# Designing a nanobody against the bacterial toxin RelE

Target, the addiction module toxin RelE: MSRWRIEFDDRAAKQFRRLGVVDQKRVRSFLDDRVLQSDDPRVLGKSLSGPMAGLWRYRVGDLRIVVRIEHDVLVVYVVAIDDRSRVYR

Starting nanobody: EVQLVESGGGLVQAGGSLRLSCVASGITYRLYFMAWYRQPPGNERDWVATIILDEIKYADSVKGRFTVSRDNAKNTLYLQMNSLEPEDTATYYCWDPLDDIWGQGTLVTVSS

This is the structural model for those sequences.
């Protein structure tokens, strides 16, 4: 019984679709089974500081999921998914 | 393990220009969440510029003089510094906020 919703920025949605199937499943499971089931999705991540204030980062294997957490409207807005395991050309 | 290595620092006359580089190695970056900081001798690190996805922000003290760019094919972040002033003298660092990783720094000295 989660009051929270997950929404994806267009960039994050494209990044998600480019992930391999295993990584897609890991991200979906984390968001659906951990974030959406949480009373407070902030406890699952790290608040970014300085010029990045207002963003939060989740860690899923070698992936970093960057979000804004809109507490007033109960939305976790996925801004980007960063894959730290590959050289990007 | 991720490593950030800055280069391009040196001695330059006031009014001159330098381009700093920050090369990421170890694992692969997309360089979408990066920042430049500087530490003047004997002082704390000061924020210089941030790149967040497609948005680049600058500290007021460098706005109009400094430009950040990236080359994802080379896994390199750049800081182009123009119209340098003696107060720009500092060790310059790049920073990865997602994993809280700092480079070793590159010294820039601006003489009058």
């Amino acid at each position: 019984m989660s009051r929270w919703r997950i929404e994806f920025d267009d960039r994050a949605a494209k990044q998600f679709r480019r992930l391999g199937v295993v990584d897609q499943k890991r991200v979906r499971s984390f968001l659906d089974d951990r974030v959406l089931q949480s009373d407070d999705p902030r406890v699952l991540g790290k608040s970014l500081s300085g010029p990045m204030a207002g963003l939060w980062r989740y860690r899923v294997g070698d992936l970093r999921i960057v979000v804004r957490i809109e507490h007033d409207v109960l939305v976790v807005y996925v801004v980007a998914i960063d894959d730290r395991s590959r050289v990007y050309r | 393990e991720v490593q950030l290595v800055e280069s391009g620092g040196g001695l330059v006359q006031a009014g001159g220009s330098l381009r700093l580089s920050c090369v990421a190695s170890g694992i692969t970056y997309r360089l979408y969440f990066m920042a430049w900081y500087r530490q003047p001798p004997g002082n704390e690190r000061d924020w210089v510029a941030t790149i967040i996805l497609d948005e680049i922000k600058y500290a007021d003290s460098v706005k109009g003089r400094f430009t950040v760019s990236r080359d994802n094919a080379k896994n390199t972040l750049y800081l182009q510094m123009n119209s340098l002033e003696p107060e720009d003298t500092a060790t310059y660092y790049c920073w990865d906020p997602l994993d809280d990783i700092w480079g070793q720094g590159t010294l820039v000295t601006v003489s009058s």

Residues are numbered sequentially along each chain, not by an antibody scheme. Nothing here is measured in a lab: structures and outcomes alike are computed predictions.

The site on RelE takes in strands bearing Arg57, Arg59, Arg64, Val66, Ala80 and Asp82, a helix bearing Arg11, a loop with Pro51 and Met52, and another running from Arg84 to Val87. All three of the nanobody's binding loops, CDR1 to CDR3, reach it. Each step is compared with the reference, the best design so far.

Step 1. T28W and F33E in CDR1, with D54A in CDR2, greatly reduce predicted binding. In the reference, the binder's Thr28 skims the target's 83–87 stretch, Phe33 rests against target Met52, Val66 and Ala80, and Asp54 forms a salt bridge with target Arg11. The variant has no reliable pose. Putting a charge on a hydrophobic patch and removing an ion pair could both be costly, but their effects cannot be separated.

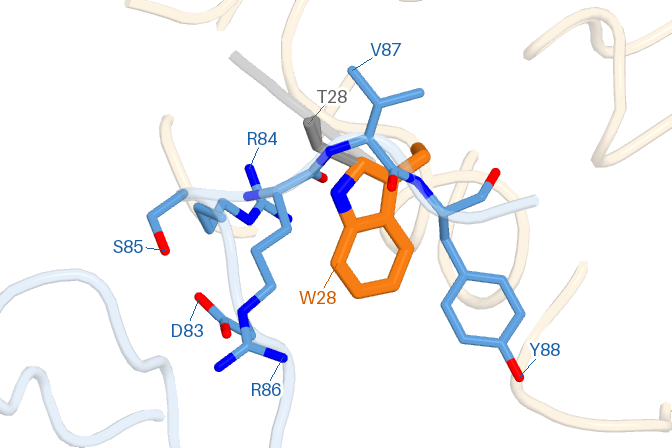
T28W laid onto the reference pose by target residues Asp83 to Tyr88, with the old side chain gray, the new one orange and the target's residues blue. In every panel, a dashed line is a polar contact in that particular model; the discussion ignores those that don't recur across predictions.

Step 2. The predicted verdict on R30N and F33G in CDR1, plus P97Y in CDR3, is weaker binding. The binder's Asn30 gains a hydrogen bond to target Asp82, and Tyr97 touches target Pro51 as well as the Met52 that proline reached. Gly33, however, loses the ring's hydrophobic contacts. That loss may outweigh the gains, though it is not tested alone.

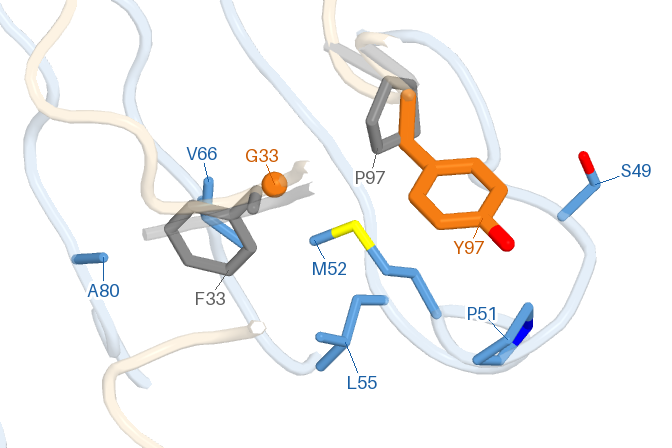
P97Y and F33G with target Pro51, Met52, Val66 and Ala80.

Step 3. Next comes D99G in CDR3, which sharply diminishes modelled binding. The binder's Asp99 forms salt bridges with target Arg57, Arg59, Arg64 and Arg84, and with glycine there the complex cannot be placed with confidence. The carboxylate probably anchors the loop in this positive cluster.

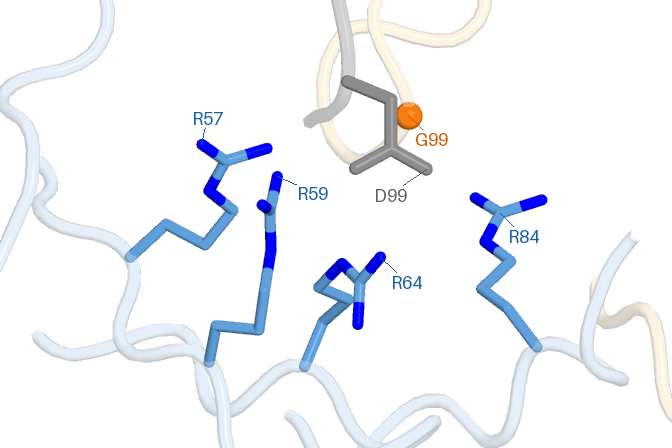
D99G with target Arg57, Arg59, Arg64 and Arg84.

Step 4. For predicted binding, M34Y in CDR1 makes little difference. Methionine and tyrosine both only graze target Met52, which suggests a peripheral position. Elsewhere, the binder's Tyr29 loses contact with target Arg84 at no evident cost. The starting design remains the reference.

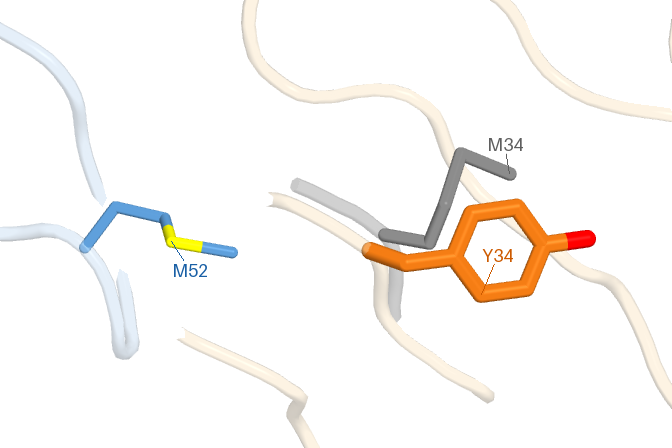
M34Y with target Met52.

Step 5. The call for W95L in CDR3 is that computed binding is about flat. The tryptophan only brushes target Ser49, and leucine makes no consistent contact, so there seems little to lose. A new salt bridge from the binder's Asp100 to target Lys46 brings no clear benefit, and the substitution is not kept.

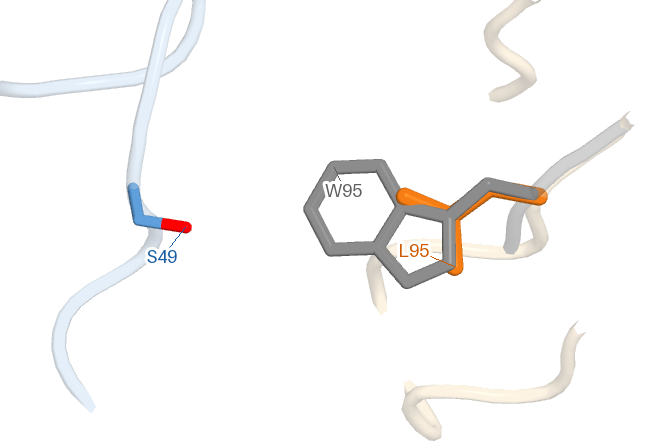
W95L with target Ser49.

Step 6. With D96S in CDR3, predicted engagement falls far below the reference. The binder's Asp96 pairs with target Arg84, and the serine variant finds no dependable pose. Serine can make hydrogen bonds but carries no charge, so this arginine appears to need a second acidic partner alongside the binder's Asp99.

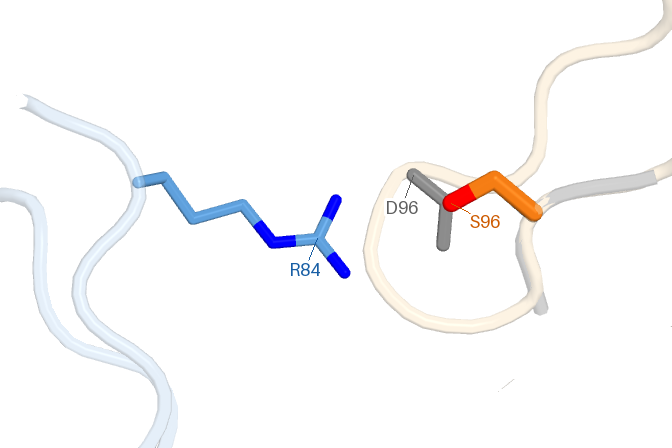
D96S laid onto the reference pose, with target Arg84.

Step 7. The predicted verdict on Y29S in CDR1 is improved binding. The tyrosine lies against target Arg84, whereas serine only lightly touches Asp82, Asp83 and Arg84. The binder's Asp100 again pairs with target Lys46, but that brought no clear gain in step 5, so the contacts do not readily explain the result. A smaller side chain may let CDR1 settle more comfortably. This variant becomes the reference.

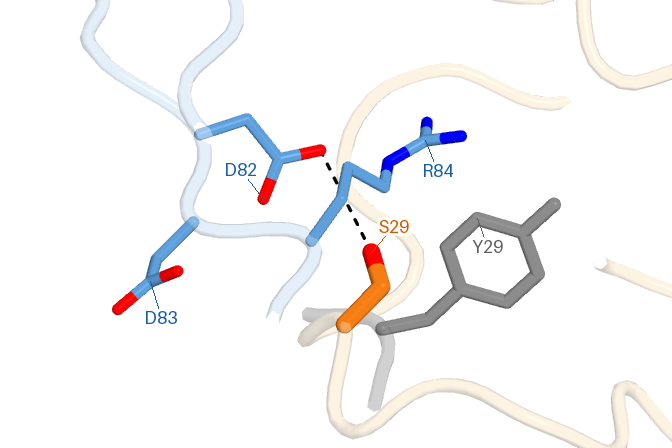
Y29S with target Asp82, Asp83 and Arg84.

Step 8. Here M34E in CDR1 joins W95S and L98K in CDR3, and modelled binding is greatly diminished. No trustworthy pose emerges. The binder's Met34 and Trp95 have only marginal contacts, but Leu98 nestles among target Arg57, Arg64, Val66, Asp82 and Arg84, with a backbone hydrogen bond to Arg57. Lysine among those arginines is a plausible culprit, though the other substitutions may contribute.

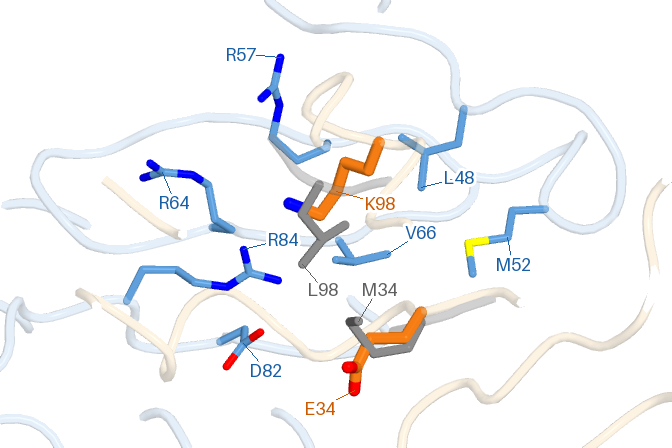
L98K and M34E laid onto the reference pose, with target Met52, Arg57, Arg64, Val66 and Arg84.

Step 9. For predicted binding, D99N in CDR3 is very harmful. The binder's Asp99 now bridges target Arg59, Arg64 and Arg84, and the asparagine variant cannot be positioned reliably. Asparagine has nearly the same shape without the negative charge, which points to charge as a key requirement.

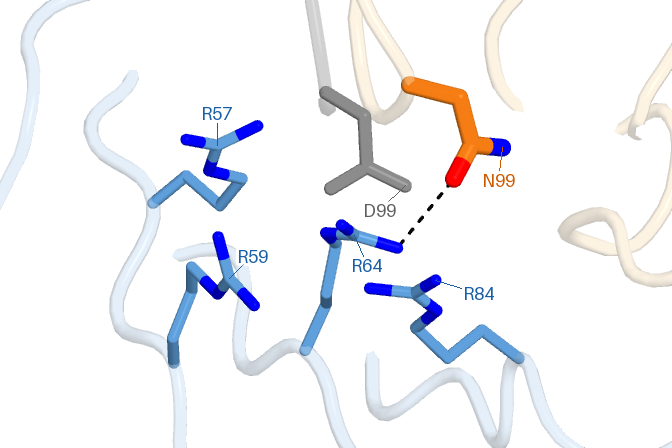
D99N with target Arg57, Arg59, Arg64 and Arg84.

Step 10. The call for T28F and R30S in CDR1, with P97A in CDR3, is that computed binding is up. The binder's Phe28 keeps threonine's backbone-to-backbone hydrogen bond with target Ser85 and trades another hydrogen bond for packing against Ser85 and Val87. Ser30 bonds to target Asp82 through both backbone and side chain, where arginine hardly reached it. Ala97 touches target Met52, as proline did.

Elsewhere, the binder's Phe33 gains target Leu55 and Trp95 gains Met52, while its Trp47, Leu98 and Asp100 lose side-chain contacts with target Pro51, Arg57 and Lys46, respectively. A closer CDR1 fit may explain the gain, but no single substitution can take the credit. All three enter the new reference.

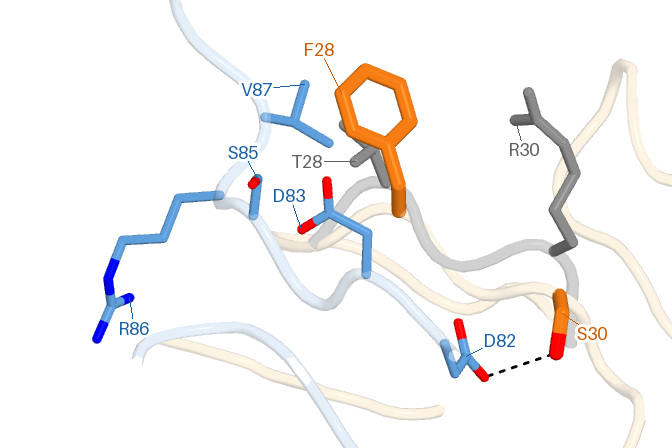
T28F and R30S with target Asp82, Ser85 and Val87.

Step 11. With I27D in CDR1, predicted engagement is reduced. Isoleucine lies against target Arg84, while aspartate makes only glancing contact with Arg84 and Arg86 and forms no salt bridge. Despite new packing elsewhere, the binder loses the backbone hydrogen bonds from Gly26, Phe28 and Ser30 to target Val87, Ser85 and Asp82. The nonpolar side chain probably helps hold CDR1 in place, so a nearby arginine does not always call for an acid.

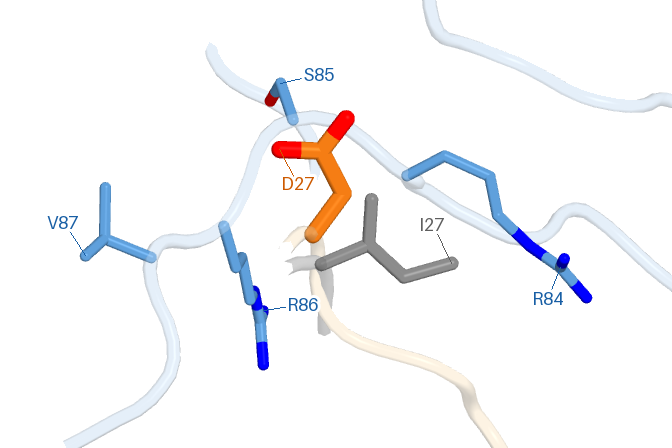
I27D with target Arg84, Ser85, Arg86 and Val87.

Step 12. The predicted verdict on D99M in CDR3 is much weaker binding. Methionine touches target Arg84 but cannot replace the salt bridges to Arg59, Arg64 and Arg84. The same CDR1 backbone bonds disappear as in step 11, suggesting that the binder's Asp99 also helps position the neighboring loop.

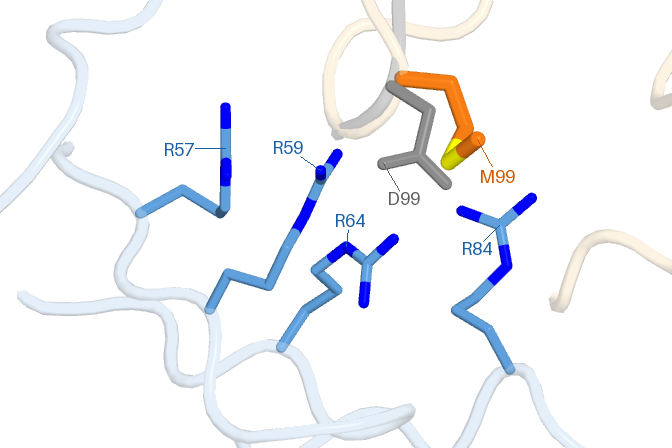
D99M with target Arg57, Arg59, Arg64 and Arg84.

Step 13. Next is D99W in CDR3, which steeply lowers modelled binding. The indole rests against target Arg64 and Arg84, but aspartate's salt bridges are gone. The binder's Asp96 also lets go of target Arg84, and its Gly26 and Phe28 lose their backbone bonds. Aromatic rings can pair well with arginine, yet here that seems a poor replacement for charge.

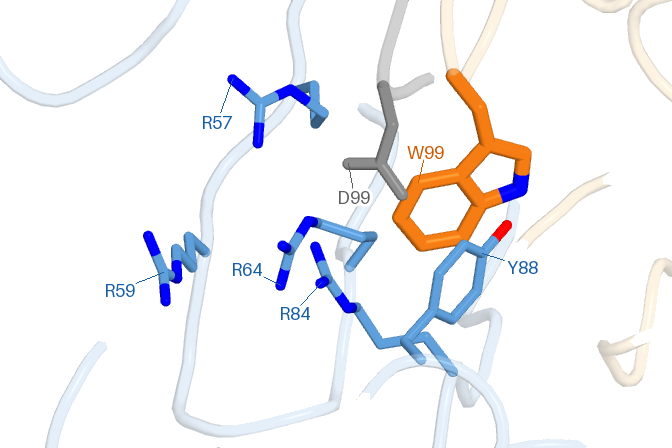
D99W with target Arg57, Arg59, Arg64 and Arg84.

Step 14. For predicted binding, Y32R in CDR1 is harmful. The tyrosine lies along target Arg11 and hydrogen-bonds to it, whereas arginine brings a like charge close by. The binder's Leu53 loses its contact with Arg11, and its Gly26 and Phe28 lose their backbone bonds, although Phe28 picks up target Arg86 and Tyr88. Charge repulsion is a likely cause.

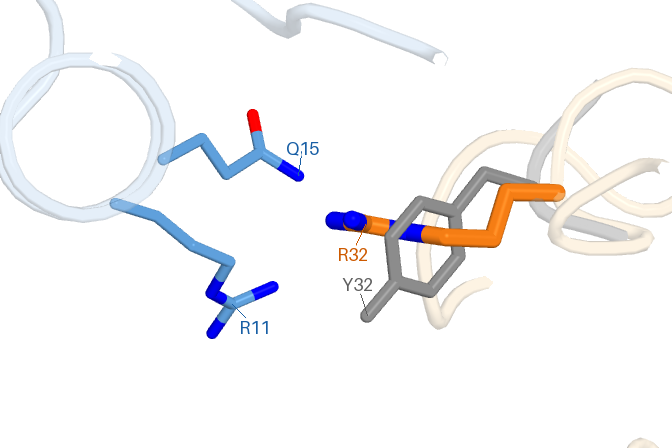
Y32R with target Arg11 and Gln15.

Step 15. The call for G26D in CDR1, I51L in CDR2 and D99E in CDR3 is that computed binding is far down. The binder's Glu99 keeps the salt bridges to target Arg59 and Arg64 but misses Arg84. Asp26 lacks glycine's backbone bond to target Val87, and the backbone bonds from Phe28 and Ser30 go too. Leu51, like isoleucine, only grazes target Met52. Glutamate's extra length or the loss of glycine's flexibility could be responsible, and this step cannot tell them apart.

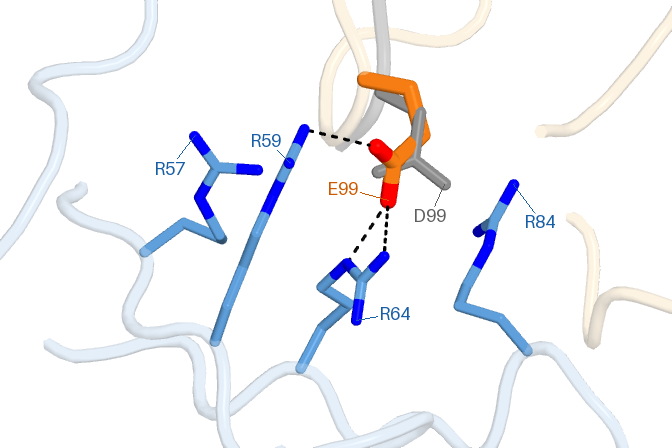
D99E with target Arg57, Arg59, Arg64 and Arg84.

Step 16. With Y32I in CDR1, predicted engagement is comparable to the reference, which stays unchanged. Isoleucine gives up tyrosine's contacts with target Arg11 and only brushes Gln15, Ala80 and Asp82. The binder's Ser29 gains a hydrogen bond to target Arg84, while Gly26 loses its bond to target Val87. The tyrosine thus looks dispensable, suggesting that the trouble in step 14 comes from introducing arginine.

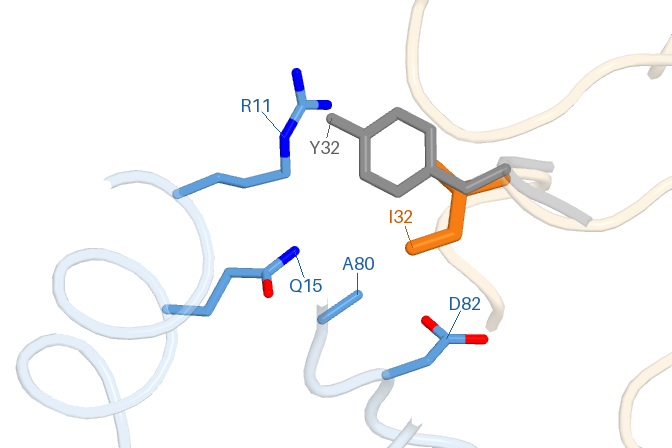
Y32I with target Arg11, Gln15, Ala80 and Asp82.

Step 17. The predicted verdict on F28Y in CDR1, with L98I and D99R in CDR3, is far weaker binding. Without a reliable pose, the fate of the binder's Phe28 and Leu98 contacts is unknown. Arg99 would put a positive charge where aspartate bridges target Arg59, Arg64 and Arg84. That fits the other losses at this position, though the two conservative substitutions are not tested separately.

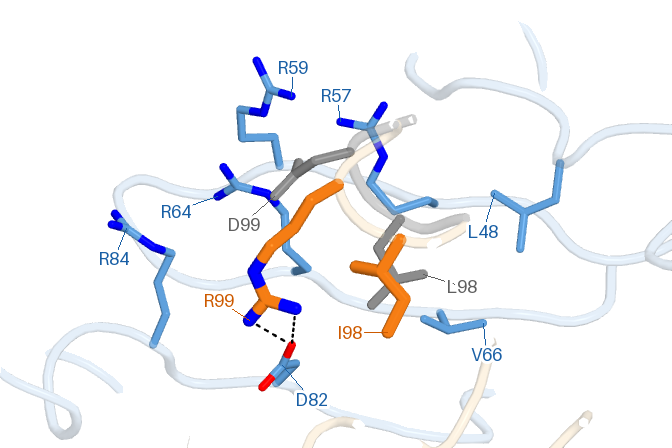
L98I and D99R with target Arg57, Arg59, Arg64, Val66 and Arg84.

The best design overall comes from step 10 and carries T28F, Y29S, R30S and P97A. It is predicted to bind far better than the starting nanobody, with moderate confidence in the modelled interface.

Final nanobody: EVQLVESGGGLVQAGGSLRLSCVASGIFSSLYFMAWYRQPPGNERDWVATIILDEIKYADSVKGRFTVSRDNAKNTLYLQMNSLEPEDTATYYCWDALDDIWGQGTLVTVSS

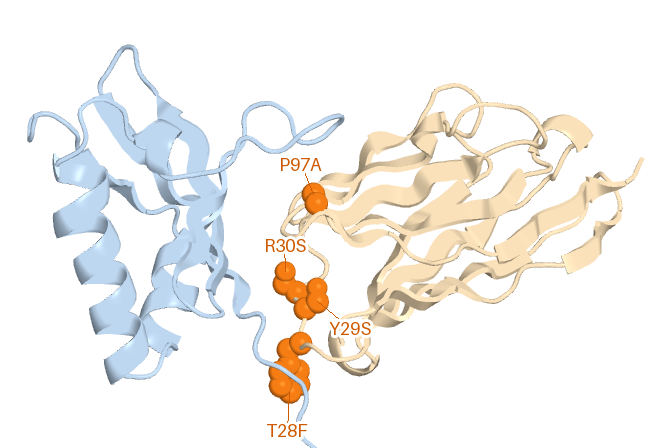
The final complex, with the target pale blue, the binder pale orange and the side chains that differ from the start as orange spheres.

Above all, the predictions favor aspartates at binder positions 96 and 99, the first facing target Arg84 and the second Arg59, Arg64 and Arg84. Every neutral replacement tried at either is predicted to weaken binding greatly. In CDR1 they favor a nonpolar Ile27 against target Arg84 and a small Ser29. Phe28 and Ser30, supported only as a group with Ala97, meet target Ser85, Val87 and Asp82, while Gly26 adds a backbone bond to Val87.

The best model also keeps the binder's hydrophobic Phe33 on target Met52, Leu55, Val66 and Ala80, its Leu98 by target Val66, and its Asp54 on target Arg11, though none of these is changed alone. Binder positions 32, 34 and 95 each tolerate the neutral substitution tried singly. The predictions argue against removing the CDR3 charges, adding positive charge near RelE's arginines, and trading a well-seated nonpolar side chain for an acid.